# Engineering a Nanobody Against a Fumarate Lyase Domain Protein

The target was a fumarate lyase N-terminal domain-containing protein from Neisseriales.

Target sequence: MSLENTATAPGLVTLFSQVTDDGSIALSSIRERANLELSSFAELASQQLKQLDISMPPAISLISTPACQLDLENNHPHAEEIRAWLQGNDNITRKFKEVEVLYEIVRAAESIGETFPESSTFHIGLTSAGPIAYFEDSHRA

Starting nanobody, numbered sequentially: QLQLVESGGGLVQAGGSMRLSCAASRNIEGVIIGWHRQAPGKQRELVAKILNSITNYADSVKGRFTISRDNTKNTVYLQMNSLKVEDTAVYYCAAVVLSNIDRYWGQGTQVTVSS

All structures and binding changes described here were computed rather than measured.

## Candidate 1

The binder received valine in place of Ile32, which packed against target Leu52, and aspartate in place of Ser53, which had no stable contact. Predicted affinity increased over the starting design, and both mutations were kept.

Val32 still met target Leu52, binder Asp53 found no partner, and binder Arg103 stopped packing against target Gln51. These contacts did not explain the gain.

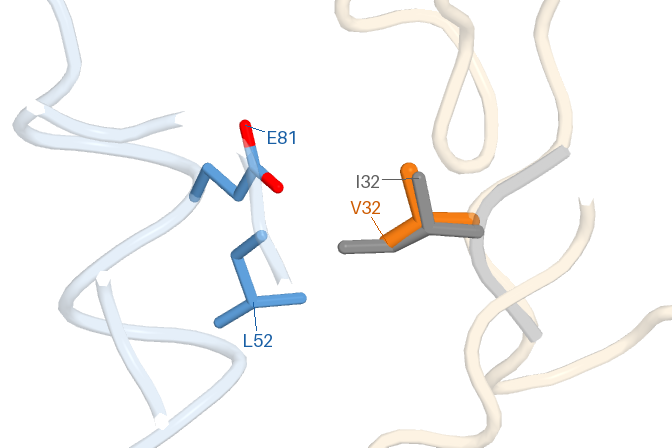
Valine (orange) in place of binder Ile32 (gray), with target Leu52 and Glu81 (blue). The close-ups each come from a single predicted structure, whose polar contacts are dashed; the text goes by what most predictions agree on, which may be fewer bonds.

## Candidate 2

Asparagine went in place of binder Leu51, which grazed target Glu81 and Ala84, and serine in place of Arg103, which hydrogen-bonded to target Gln51 and formed a salt bridge with target Asp53. Under these mutations, predicted affinity went down sharply, and both were dropped.

No reliable complex emerged. Serine lacks arginine's reach and charge, a plausible cause, although Asn51 may have contributed.

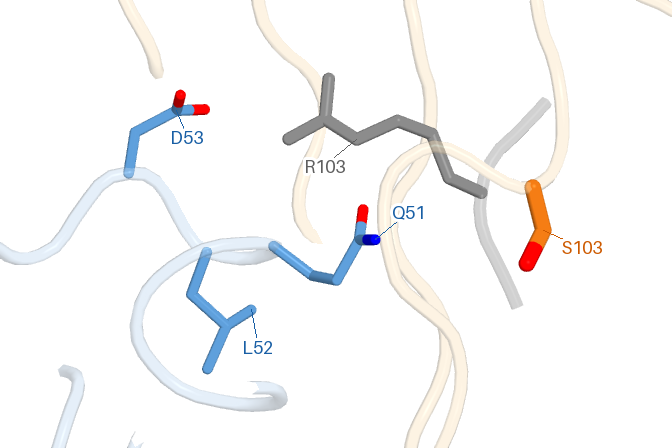
Serine in place of binder Arg103, overlaid on the earlier pose beside target Gln51, Leu52 and Asp53.

## Candidate 3

This binder carried leucine in place of Val32, which touched target Leu52, and proline in place of Ile101, which lay against target Gln48, Gln51 and Leu52. The pair greatly weakened modelled affinity and was discarded.

Leu32 kept its contact, while Pro101 reached only Gln48, and binder Ser99 lost its backbone hydrogen bond to target Asn89. Proline may have distorted CDR3, or leucine may have fitted poorly in CDR1.

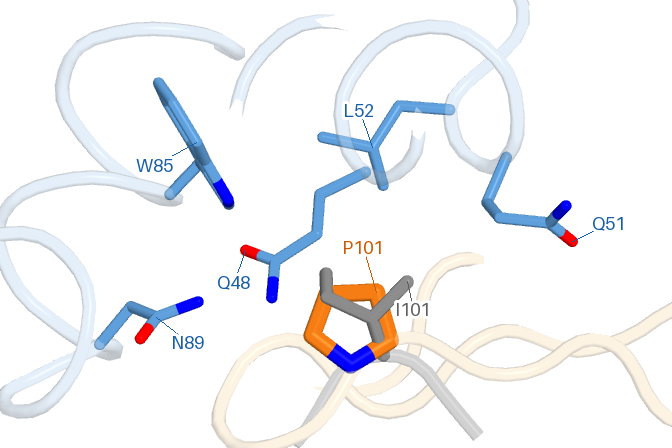
Proline in place of binder Ile101, near target Gln48, Gln51, Leu52 and Asn89.

## Candidate 4

Threonine stood in place of binder Leu51, at the edge of target Glu81 and Ala84, and glycine in place of Ser99, whose backbone bonded to target Asn89. The variant was expected to bind far more weakly than the best design so far and was set aside.

Thr51 remained peripheral, but Gly99 bonded to target Gln48 instead. Binder Leu98 also lost its contacts with target Ala84 and Asn89, suggesting that flexible glycine let the loop shift.

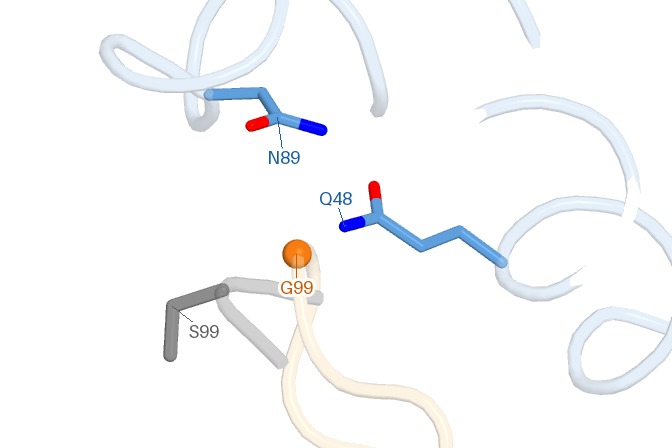
Glycine in place of binder Ser99, with target Gln48 and Asn89 and the old binder overlaid on the new pose.

## Candidate 5

CDR3 took alanine in place of Ser99, the backbone partner of target Asn89, and histidine in place of Arg103, the partner of target Gln51 and Asp53. Relative to the best design so far, computed affinity decreased steeply, so neither was kept.

The binder could not be placed with confidence. Histidine, shorter and mostly uncharged, probably could not sustain the salt bridge, though alanine's effect was not separated.

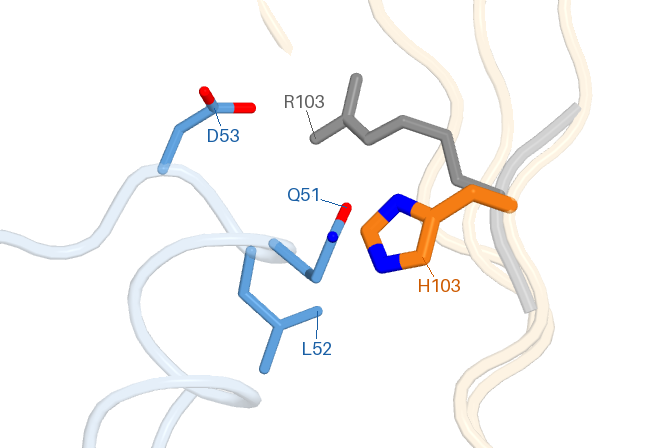
Histidine in place of binder Arg103, overlaid on the earlier pose beside target Gln51, Leu52 and Asp53.

## Candidate 6

The binder had isoleucine in place of Lys49 and glutamine in place of Ile101. Lys49, in CDR2, had formed a salt bridge with target Glu81 and hydrogen bonds to the backbone of target Leu52 and Asp53; Ile101 had touched target Gln48, Gln51 and Leu52. Predicted affinity went down markedly, and the pair was rejected.

The binding geometry was uncertain. Isoleucine can make none of lysine's polar side-chain bonds, which likely mattered, and glutamine may have suited target Leu52 poorly.

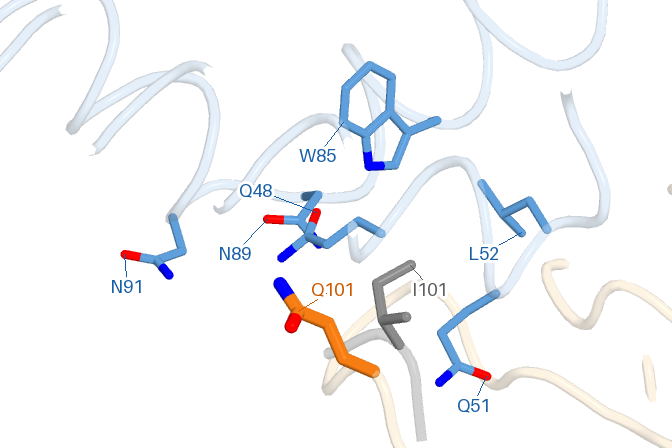
Glutamine in place of binder Ile101, overlaid on the earlier pose near target Gln48, Gln51 and Leu52.

## Candidate 7

The only mutation was alanine in place of binder Ile101, which rested on target Gln48, Gln51 and Leu52. It improved predicted affinity and was carried forward.

Ala101 touched only Gln48. Binder Val96 now packed against target Gln51, while Arg103 lost its hydrogen bond to that side chain. A small residue perhaps let CDR3 settle more comfortably, so lost bulk alone was unlikely to explain the earlier proline result.

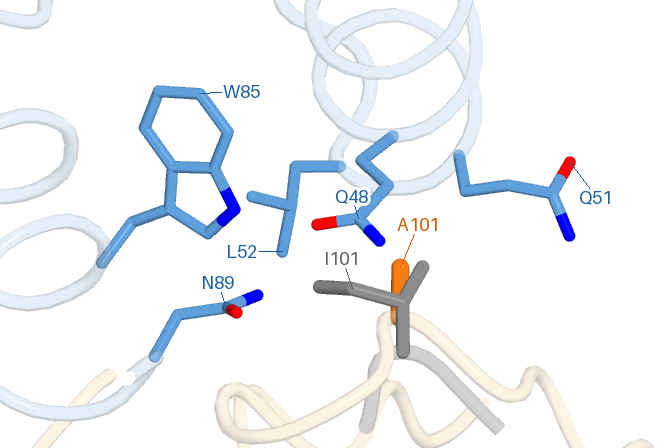
Alanine in place of binder Ile101, near target Gln48, Gln51 and Leu52.

## Candidate 8

Arginine went in place of binder Lys49 and tyrosine in place of Arg103, altering the residues that formed salt bridges with target Glu81 and Asp53, respectively. Much weaker binding was predicted than for the best design so far, which stayed unchanged.

No dependable pose was found. Tyrosine removed one positive charge, and arginine, although still positive, may have been too bulky for lysine's site.

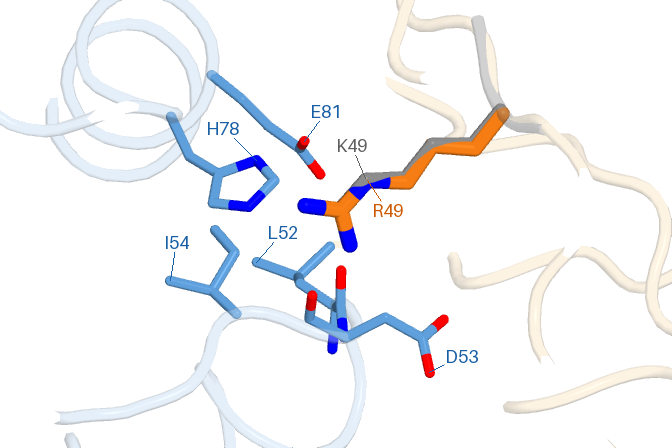
Arginine in place of binder Lys49, overlaid on the earlier pose near target Leu52, Asp53 and Glu81.

## Candidate 9

This binder had histidine in place of Ile54, which touched target Glu80, and asparagine in place of Leu98, which packed against target Leu52, Ala84 and Trp85 and bonded through its backbone to Asn89. Modelled affinity decreased, and neither mutation was retained.

The binder adopted a different pose, with His54 against target Ser61, Glu73 and Asn74, and Asn98 without a lasting contact. Losing a hydrophobic anchor may have prompted the move.

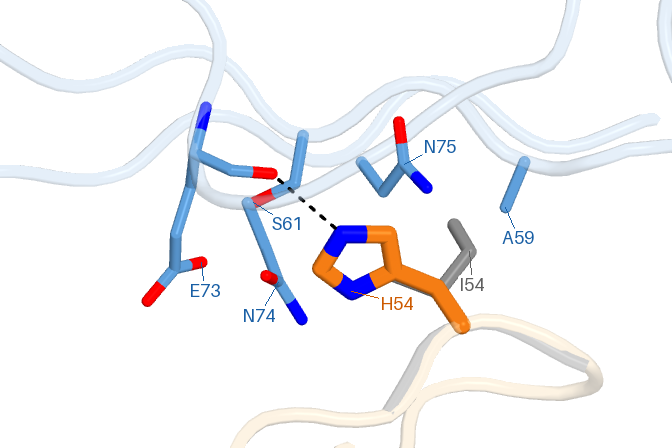
Histidine in place of binder Ile54, with target Ser61, Glu73 and Asn74 and the old binder overlaid on the new pose.

## Candidate 10

Isoleucine stood in place of binder Leu51, by now packed against target Glu81, and aspartate in place of Val97, which had no consistent contact. Under this pair, computed affinity went down, and both were dropped.

Ile51 only brushed target Glu81 and Ala84, Asp97 gained no partner, and binder Leu46 lost contact with target Asp53. Looser packing or an unpaired charge in CDR3 could have been responsible.

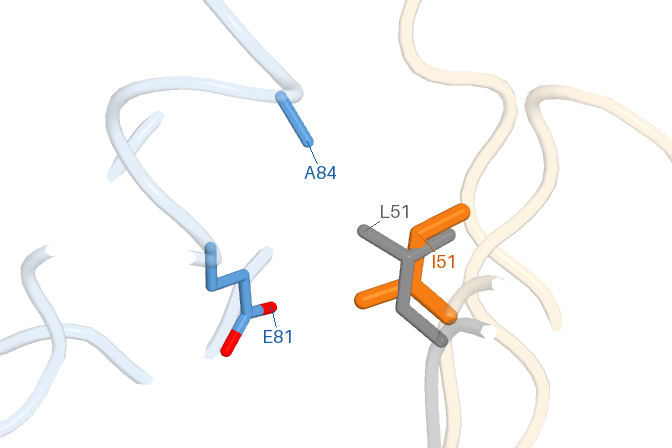
Isoleucine in place of binder Leu51, near target Glu81 and Ala84.

## Candidate 11

Asparagine went in place of both binder Leu51, which lay on target Glu81, and Arg103, which engaged target Gln51 and Asp53. This severely weakened predicted affinity and was not pursued.

The model gave no trustworthy arrangement. Asparagine can form hydrogen bonds but cannot replace a salt bridge, so lost charge was again a likely factor, alongside lost packing at position 51.

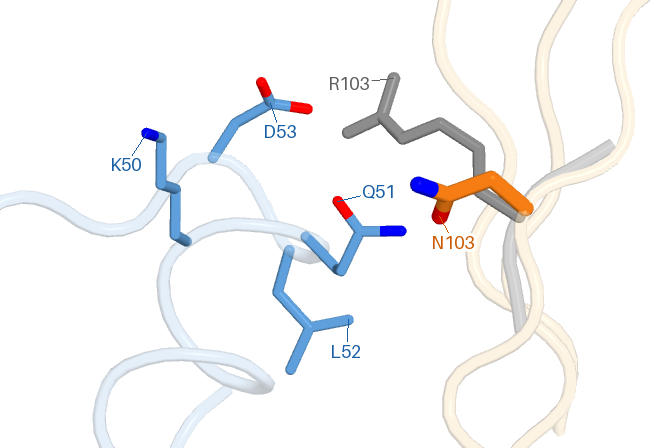
Asparagine in place of binder Arg103, overlaid on the earlier pose beside target Lys50 through Asp53.

## Candidate 12

The binder carried arginine in place of Leu51, next to target Glu81, and lysine in place of Leu98, which sat on target Leu52, Ala84 and Trp85. The variant was expected to bind far more weakly than the best design so far and was discarded.

Its contacts could not be assigned reliably. Burying lysine's charge against a hydrophobic patch was probably costly, although Arg51 could also have interfered.

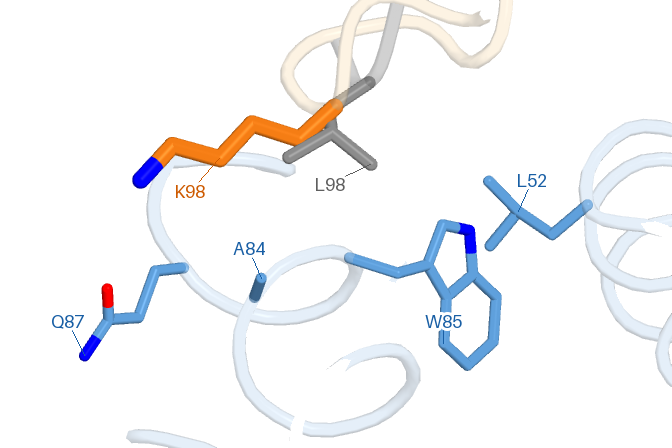
Lysine in place of binder Leu98, near target Leu52, Ala84 and Trp85.

## Candidate 13

Arginine went in place of binder Asn52 in CDR2, and proline in place of Val97 in CDR3; neither old residue touched the target steadily. Predicted affinity increased over the best design so far, and both were kept.

Arg52 merely grazed target Ala84, and Pro97 made no stable contact, so direct contacts explained little. Proline may have steadied the neighboring Leu98, or arginine may have complemented the target helix bearing Glu80 and Glu81.

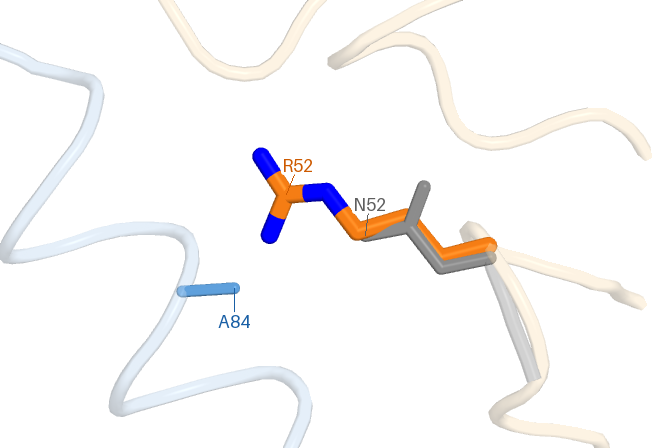
Arginine in place of binder Asn52, near target Ala84.

## Candidate 14

Methionine stood in place of binder Val32, which touched target Leu52 and Glu81, and asparagine in place of Arg103, the partner of target Gln51 and Asp53. Computed affinity went down sharply, and the pair was rejected.

No pose was convincing. Methionine may have crowded the interface, but every candidate lacking Arg103 had fared similarly, pointing to the arginine.

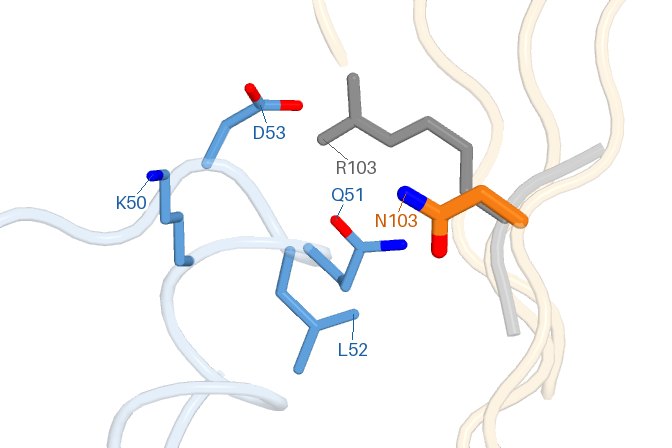
Asparagine in place of binder Arg103, overlaid on the earlier pose near target Gln51 and Asp53.

## Candidate 15

Glutamate alone went in place of binder Leu98, which packed against target Ala84 and Trp85 and bonded through its backbone to Asn89. It greatly weakened predicted affinity and was not kept.

The complex could not be modelled confidently. This single mutation isolated position 98 and suggested that its nonpolar surroundings tolerated a carboxylate poorly.

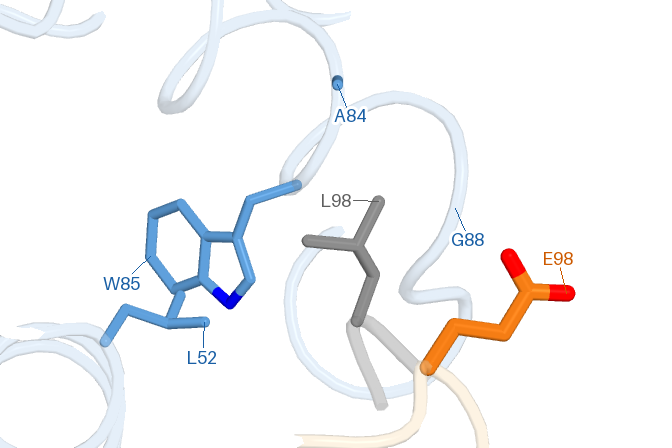
Glutamate in place of binder Leu98, overlaid on the earlier pose near target Leu52, Ala84, Trp85 and Gly88.

## The final design and the target's preferences

Candidate 13 was best overall, with far stronger predicted binding than the start. It combined the new binder residues Val32, Arg52, Asp53, Pro97 and Ala101.

Final sequence: QLQLVESGGGLVQAGGSMRLSCAASRNIEGVVIGWHRQAPGKQRELVAKILRDITNYADSVKGRFTISRDNTKNTVYLQMNSLKVEDTAVYYCAAVPLSNADRYWGQGTQVTVSS

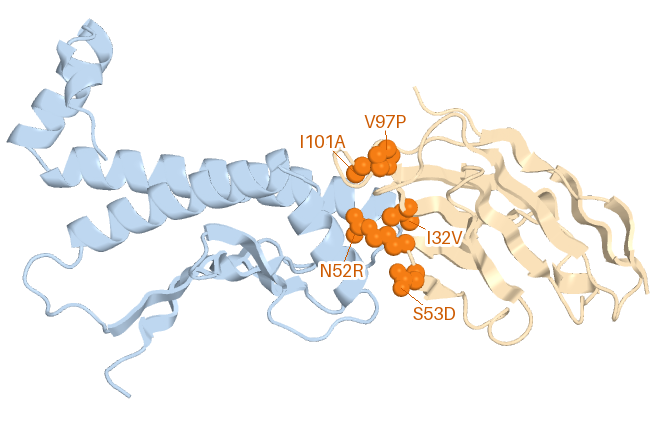
The final complex, with the target pale blue, the binder pale orange and the mutated side chains as orange spheres.

The predictions favored two positive binder residues, Lys49 facing target Glu81 and Arg103 facing target Asp53, each also bonding to target backbone, although neither was mutated alone. They also favored hydrophobic Leu98 against target Ala84 and Trp85, a small alanine at binder position 101, and a CDR3 shape that presented the backbone of residues 98 and 99 to target Asn89.

In support, binder Val32 and Val96 covered target Leu52, binder Leu51 and Ile54 lay on target Glu81 and Glu80, and framework His36 and Leu46 met target Asp53. The predictions disfavored polar or charged residues at binder position 98 and candidates that replaced either salt-bridging residue. Glycine at 99 and proline at 101 also appeared best avoided, though each was seen only alongside another mutation.